# Editing a nanobody against a Rap1a immunity protein domain

The starting design is a 115-residue nanobody that sits against a patch of helices and loops on its target, a Rap1a immunity protein domain-containing protein from Rhodobacterales.

Target sequence: MPRVNLALFMALIWPHTSFGAESPDFPVVHGRRPVVAEPFLRTGDAVALCLRRERQSQDYCNGLVRGYADYVVIRKKACIPATVTPQELVAVFAGPHVVVSTGYIDDLPAFETAVEMFISHFPCD

Starting binder sequence: QLQLVESGGGLVQAGGSMRLSCAASRNISSDPVGWHRQAPGKQRELVAKISNDGIKYADSVKGRFTISRDNTKNTVYLQMNSLKVEDTAVYYCAAFWFAVFQLYWGQGTQVTVSS

The two are predicted to dock like this:
């Protein structure tokens, strides 16, 4: 029976690879405070996006509201049940209470509006 | 709680003037305050709003109506000049009170402009 060199066969199966070991270190960078106002999404603009019928606007709204909800849950500011759907979160954020108030709160950060609405709608015991 | 009480409504002849007052039970000097009106069978509409960002008027009242506030009295005014029959409505004061993040409404005051 011919003998097969197992060491040579293993070398052919296992190519030597060298990965780029690590991303470059990212240095600490001191940012300047912006001199331009509006570093944040405004409530009026966010609500308008959430009320549009286009798929792209709805997908953006769902992602936006999900991020706001994650903040209040992780920071223990609200207690949102796992059964709450993205559509229900949007209904709280861009619901009748906020819609009738947009003429008054349009210039608030959308984040602050979402926090206040999620805290009031999903209180923790 | 915030209470808003409107006063100053009534009957006035076309071309006349009238001043509405909206007295607040709390300090609202930093809160946006607006006047709305609703004519019979019509939707309620914003007439004028005052906030720290400025003043806004409905096009139908620009140049005739002036909104102002006196923070020492927690009161917002609507001066209405050159009144027209189509200005006839119930006028409502509204304020968004940031302390509780809620819009509050007054009871309304009737303004009737006769020809």
């Amino acid at each position: 029976m011919p003998r097969v060199n197992l060491a040579l066969f293993m070398a052919l199966i296992w190519p030597h690879t060298s990965f780029g070991a690590e991303s470059p270190d990212f240095p600490v960078v001191h940012g300047r405070r912006p001199v331009v106002a509006e570093p944040f999404l405004r409530t009026g603009d966010a609500v308008a996006l959430c009320l549009r019928r286009e798929r792209q606007s709805q997908d953006y709204c769902n992602g936006l509201v999900r991020g706001y909800a994650d903040y209040v849950v992780i920071r223990k500011k609200a207690c949102i049940p796992a059964t709450v759907t993205p559509q229900e979160l949007v209904a709280v954020f861009a619901g009748p209470h906020v819609v009738v108030s947009t003429g008054y709160i349009d210039d608030l950060p959308a984040f602050e509006t979402a926090v206040e609405m999620f805290i009031s709608h999903f209180p923790c015991d | 709680q915030l209470q808003l009480v409107e006063s100053g409504g009534g009957l006035v002849q076309a071309g006349g003037s009238m001043r509405l007052s909206c007295a607040a039970s709390r300090n609202i000097s930093s809160d946006p305050v607006g006047w709305h009106r609703q004519a019979p069978g019509k939707q309620r509409e914003l007439v004028a709003k005052i906030s720290n960002d400025g003043i806004k008027y409905a096009d139908s009242v620009k140049g005739r109506f002036t909104i102002s506030r006196d923070n020492t009295k927690n009161t917002v005014y609507l001066q209405m000049n050159s009144l027209k029959v189509e200005d006839t409505a119930v006028y409502y004061c509204a304020a968004f009170w940031f302390a509780v993040f809620q819009l509050y409404w007054g009871q309304g005051t009737q303004v009737t402009v006769s020809s």

Every structure and effect reported here rests on computational prediction, not measurement. Numbering runs sequentially along each chain, without an antibody scheme.

Target Tyr104 is surrounded by binder Pro32, Gly34, His36, Lys49, Phe96 and Leu103. In the binder's CDR3, Phe98 leans on target Leu108, while Phe101 lies across target Ile105, Leu108, Thr113 and Glu116. Each trial edits the baseline, meaning the best design so far, and is compared with it.

## Trial 1: Asp53→Arg

Binder Asp53, in CDR2, sits near another negative charge, target Asp107. With arginine here, predicted affinity decreases.

Arg53 forms a salt bridge with target Glu38, touches target Phe40 and hydrogen-bonds to the target's Asp107 backbone. These favorable-looking contacts do not explain the loss, and the edit is dropped.

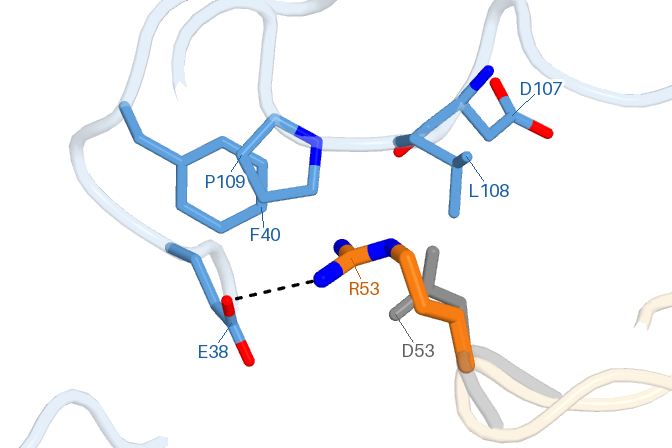
Asp53→Arg beside target Glu38, Phe40 and Asp107, with the old side chain gray, the new one orange and target residues blue. Here and below, any dashes link polar atoms that lie close in one sampled model; the text counts only contacts that most of the models share.

## Trial 2: Gly54→Tyr

Binder Gly54, in CDR2, makes no lasting contact with the target. The tyrosine variant's modelled affinity appears higher than the baseline's.

The ring rests against target Phe40, Asp107, Leu108 and Pro109, with hydrogen bonds to target Arg42 and Asp107. The binder also repositions, bringing its Pro32 and Ser51 onto target Leu108 and its Lys56 into a salt bridge with target Asp107. A large side chain probably helps by covering loop surface that glycine cannot reach. This variant becomes the baseline.

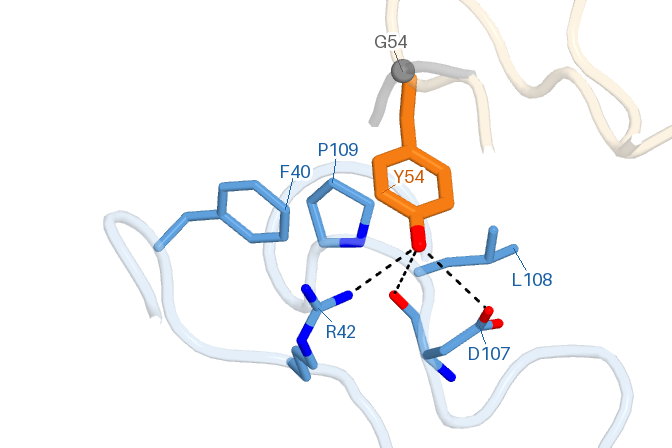
Gly54→Tyr with target Phe40, Arg42, Asp107, Leu108 and Pro109, the old binder overlaid on the new pose.

## Trial 3: Lys49→Tyr

Binder Lys49, in CDR2, lies against target Tyr104, hydrogen-bonds to its backbone and pairs with target Asp107. Predicted call on tyrosine: greatly reduces binding.

The variant cannot be placed reliably on the target, so its contacts are unknown. Losing the salt bridge may contribute. Lys49 stays.

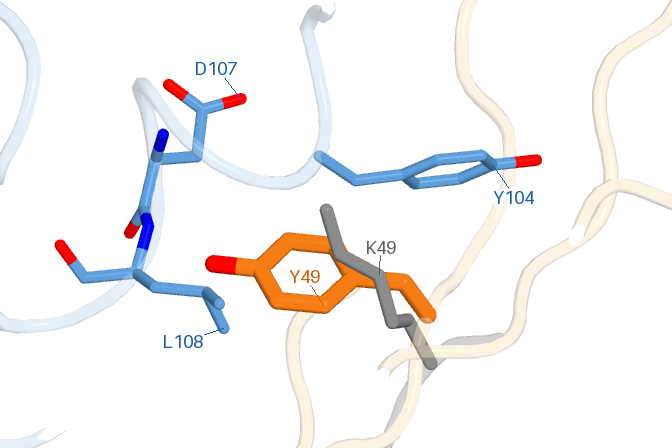
Lys49→Tyr beside target Tyr104, Asp107 and Leu108.

## Trial 4: Lys49→Tyr/Asn52→Lys

The same replacement of binder Lys49 is paired with lysine at CDR2 Asn52, which hydrogen-bonds to target Glu112. Computed consequence: binding is roughly preserved.

Tyr49 keeps the contacts with target Tyr104 and adds target Leu108, but has no salt bridge. Lys52 forms one with target Glu116 and bonds to target Glu112 through its backbone. Only Asn52→Lys separates this from trial 3, so it compensates here, perhaps by supplying another charged anchor. The baseline is unchanged.

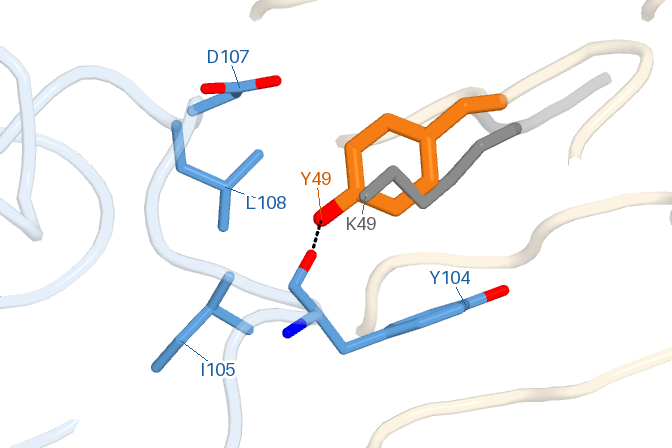
Lys49→Tyr in the double variant, with target Tyr104, Ile105, Asp107 and Leu108.

## Trial 5: Lys49→Leu/Lys56→Asn

Both of these binder CDR2 lysines form salt bridges with target Asp107. The double variant's predicted affinity falls sharply.

No dependable pose emerges. Removing both positive partners of that aspartate is a plausible cause, though the edits cannot be separated. Neither is kept.

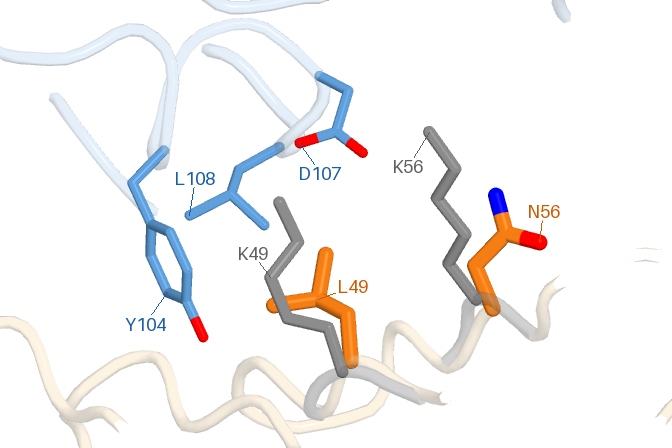
Lys49→Leu/Lys56→Asn overlaid on the baseline pose, with target Tyr104, Asp107 and Leu108.

## Trial 6: Asn52→Gly

This edit removes the side chain of binder Asn52, a hydrogen-bond partner of target Glu112. Modelled affinity seems about the same as the baseline's.

Gly52 only grazes the glutamate, suggesting that the original bond contributes little. The edit is not carried forward.

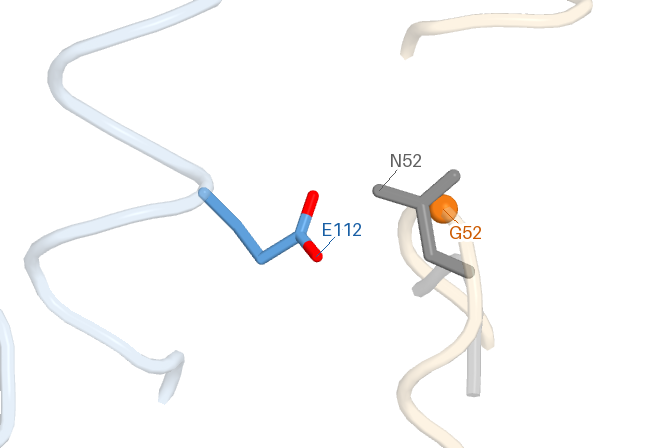
Asn52→Gly beside target Glu112.

## Trial 7: Tyr54→Phe

Binder Tyr54 covers the target's loops and hydrogen-bonds to target Arg42 and Asp107. Predicted call on removing its hydroxyl: little effect on binding.

Phe54 loses the hydrogen bonds but still rests on target Phe40, Leu108 and Pro109. Ring packing therefore seems to be this position's main contribution. The baseline keeps tyrosine.

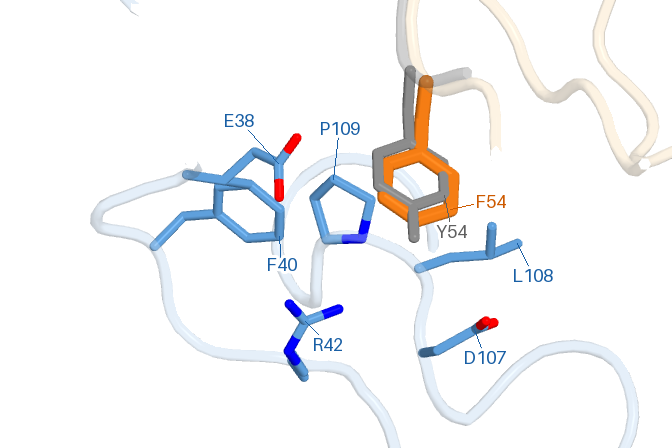
Tyr54→Phe among target Phe40, Arg42, Asp107, Leu108 and Pro109.

## Trial 8: Phe96→Leu

Binder Phe96, in CDR3, presses against target Tyr104 and Ile105. Expected consequence of leucine: much weaker binding.

Leu96 retains only the contact with target Tyr104, and binder Tyr54 loses touch with target Phe40. Leucine is hydrophobic too, so the site probably needs the reach and flat face of a ring. Phe96 stays.

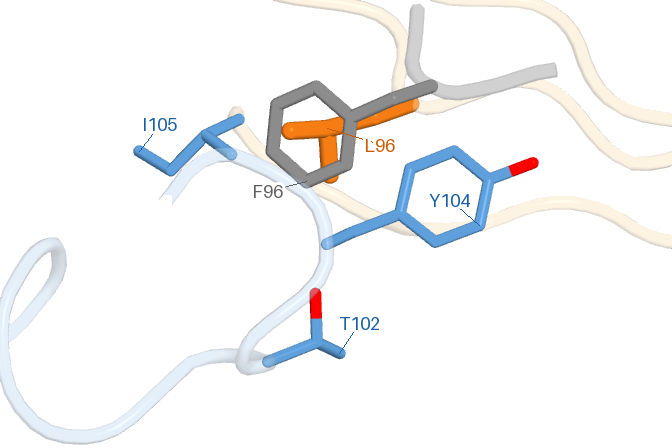
Phe96→Leu beside target Thr102, Tyr104 and Ile105.

## Trial 9: Val33→Thr/Tyr54→Glu

Binder Val33, in CDR1, just brushes target Tyr104, while binder Tyr54 covers the patch around target Phe40 and Asp107. With both edits, computed affinity drops steeply.

The variant's placement is too uncertain to read contacts. Glutamate removes the ring and would put a negative charge near target Asp107, making it the likelier cause, although it is not tested alone. The baseline stands.

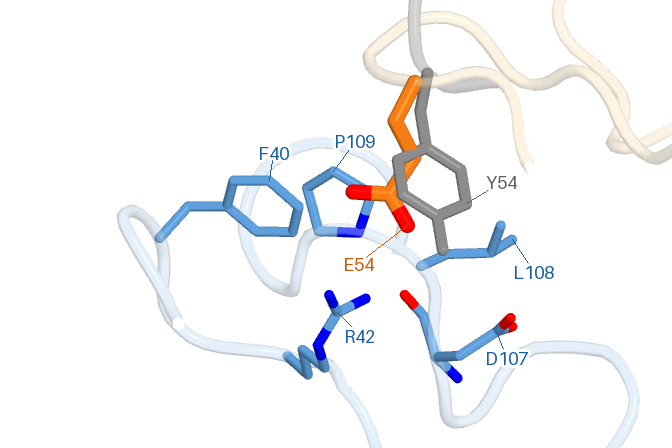
Tyr54→Glu overlaid on the baseline pose, with target Phe40, Arg42, Asp107, Leu108 and Pro109.

## Trial 10: Ser30→Asn/Gly34→Tyr

In the binder's CDR1, Ser30 scarcely reaches target Glu116, and the Gly34 backbone hydrogen-bonds to target Tyr104. The variant's predicted affinity looks far lower than the baseline's.

Asn30 settles against target Glu116 and Tyr34 against target Tyr104. However, binder His36 and Lys49 both lose their hydrogen bonds to that target tyrosine. The added ring may crowd an already occupied space, though neither edit is isolated. Both are dropped.

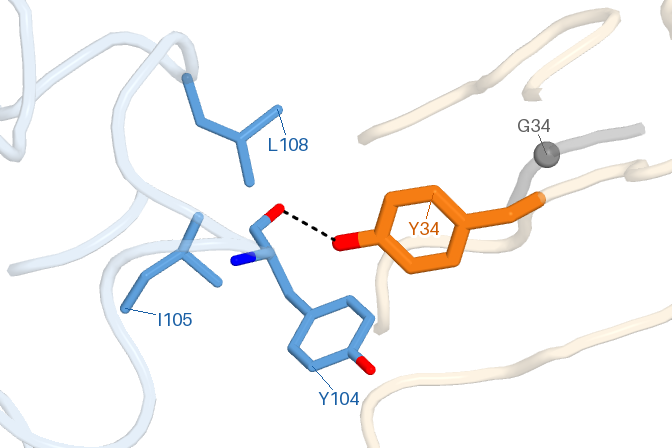
Gly34→Tyr beside target Tyr104, Ile105 and Leu108.

## Trial 11: Tyr54→His/Lys56→Asn

Binder Tyr54 and Lys56 both engage target Asp107, and the tyrosine also covers the neighboring nonpolar patch. Predicted call on this pair: reduces binding.

His54 touches target Phe40 and Pro109 but loses target Leu108 and the hydrogen bonds. Asn56 hardly reaches target Asp107. The smaller, more polar ring, the missing salt bridge or both could be responsible. Neither edit is kept.

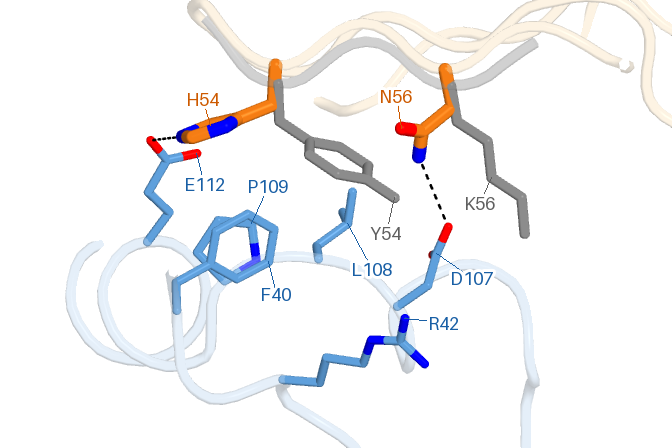
Tyr54→His/Lys56→Asn with target Phe40, Arg42, Asp107, Leu108 and Pro109.

## Trial 12: Tyr54→Arg/Phe98→Lys

Two binder rings become positive side chains: Tyr54 on the target's loops, and Phe98, which in this baseline lies on target Thr113 and Glu116. Modelled consequence: weakened binding.

The pose moves. Arg54 pairs with target Glu38 and Asp107 but approaches the positive target Arg42, while Lys98 pairs with target Glu112. Binder Lys49 leaves target Tyr104 and Asp107 for target Gly103 and Asp106. The new salt bridges apparently fail to repay the lost ring packing and rearranged contacts. The baseline holds.

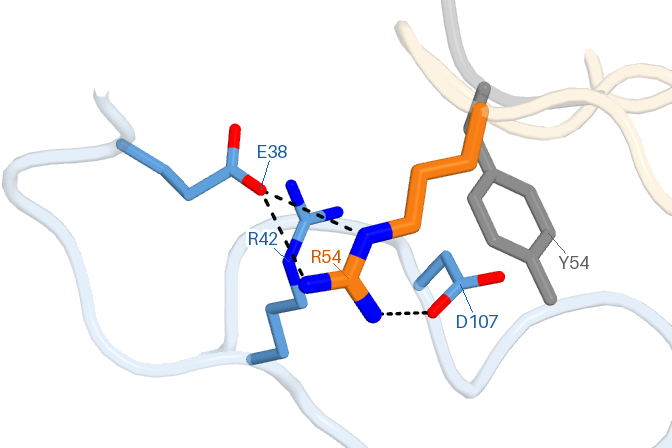
Tyr54→Arg with target Glu38, Arg42 and Asp107, the old binder overlaid on the new pose.

## Trial 13: Lys49→Val

Binder Lys49, which spans target Tyr104 and Asp107, becomes short and branched. Predicted affinity decreases greatly.

There is no trustworthy pose to inspect. Valine, like the tyrosine and leucine tried here, lacks a positive charge, which supports a role for the salt bridge. The lysine is retained.

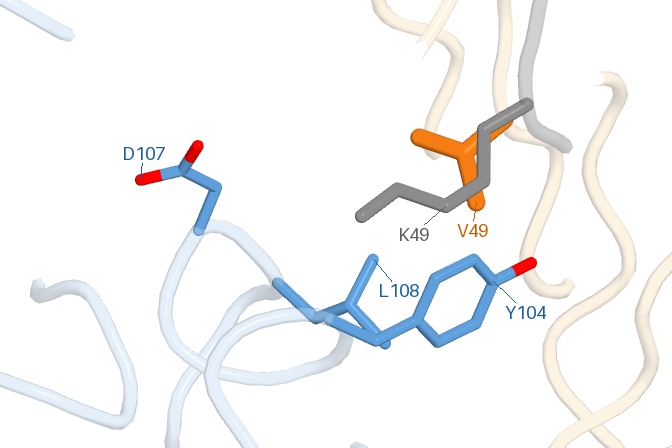
Lys49→Val beside target Tyr104, Asp107 and Leu108.

## Trial 14: Val33→Thr/Asn52→Lys

Binder Val33 lightly contacts target Tyr104, and binder Asn52 hydrogen-bonds to target Glu112. The double variant's computed affinity appears higher than the baseline's.

Thr33 remains marginal to the interface. Lys52 forms a salt bridge with target Glu116, and binder Ser51 and the backbones of Lys52 and Asp53 hydrogen-bond to target Glu112. Lysine suits this acidic stretch of helix and, given trial 4, is the likelier contributor, but a role for threonine cannot be excluded. Both edits enter the baseline.

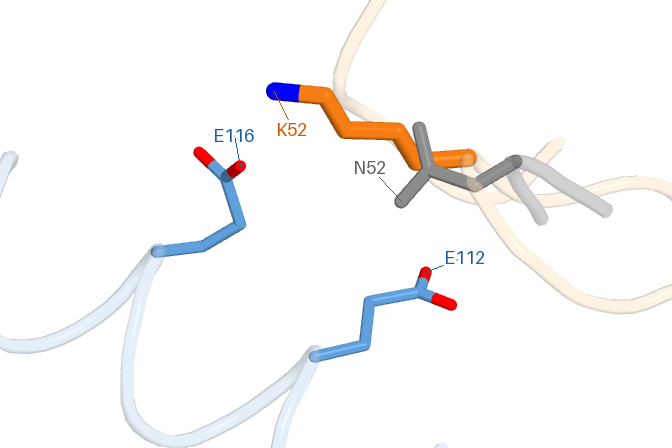
Asn52→Lys beside target Glu112 and Glu116.

## Trial 15: Phe96→Tyr

Binder Phe96, lying against target Tyr104 and Ile105, gains a hydroxyl. Predicted call: binding is essentially unchanged.

Unlike leucine, Tyr96 keeps both contacts, consistent with a preference for an aromatic ring. The baseline retains phenylalanine.

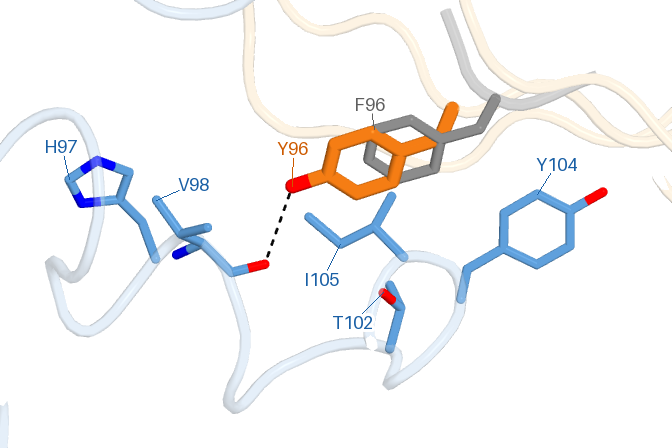
Phe96→Tyr among target His97, Val98, Thr102, Tyr104 and Ile105.

## Trial 16: Pro32→Val

Binder Pro32, in CDR1, sits against target Tyr104 and Leu108. Predicted consequence of valine: strengthened binding.

Val32 touches the same two residues. Elsewhere, binder Asp53 gains packing with target Glu112, while a few contacts disappear, including binder Gly34's hydrogen bond to target Tyr104. These changes do not clearly explain the gain; lifting proline's backbone constraint may let the loop fit better. The edit is kept.

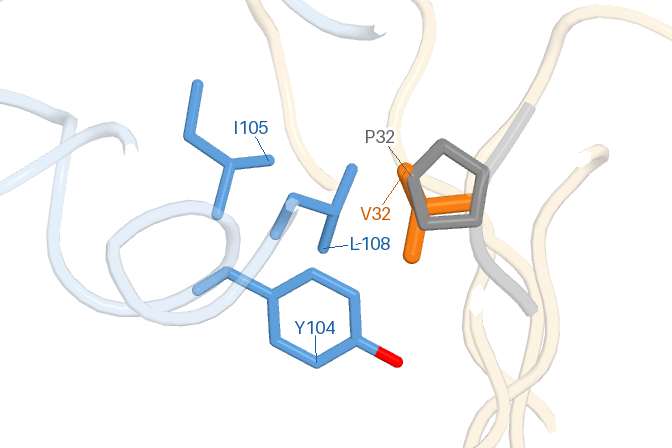
Pro32→Val beside target Tyr104, Ile105 and Leu108.

## The design with Pro32→Val/Val33→Thr/Asn52→Lys/Gly54→Tyr

The best design overall carries these four edits. It is predicted to bind far better than the start, with a confidently modelled interface.

Final binder sequence: QLQLVESGGGLVQAGGSMRLSCAASRNISSDVTGWHRQAPGKQRELVAKISKDYIKYADSVKGRFTISRDNTKNTVYLQMNSLKVEDTAVYYCAAFWFAVFQLYWGQGTQVTVSS

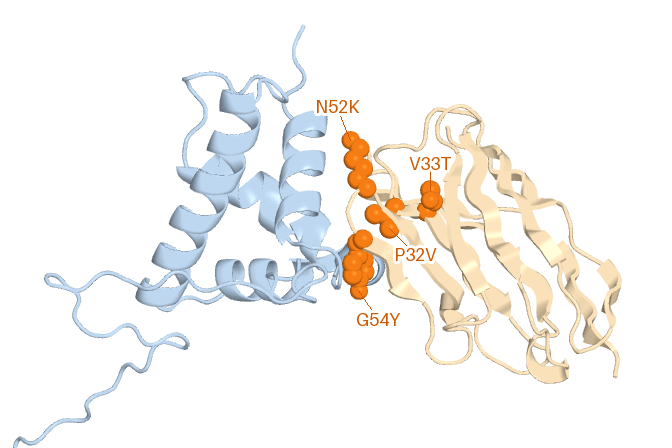
The whole final complex, with the target pale blue, the binder pale orange and side chains that differ from the start as orange spheres.

## What this target wants from a binder

The predictions favor a close fit around target Tyr104, supplied by binder Val32, His36, Lys49, Phe96 and Leu103. Binder position 96 does best with phenylalanine or tyrosine, and position 32 prefers valine to proline. Binder Phe98 and Phe101 extend the nonpolar surface over target Ile105 and Met117, though neither is tested alone.

In CDR2, they favor tyrosine or phenylalanine at position 54, covering target Phe40, Leu108 and Pro109. Lysines suit binder positions 49 and 56, facing target Asp107, and position 52, facing target Glu116. The evidence is firmest for Lys49.

They disfavor an uncompensated loss of binder Lys49, leucine at 96 and arginine at 53. Paired edits also caution against bulk at binder position 34 and charge in place of the rings at 54 and 98. Added salt bridges appear most useful when the aromatic packing stays intact.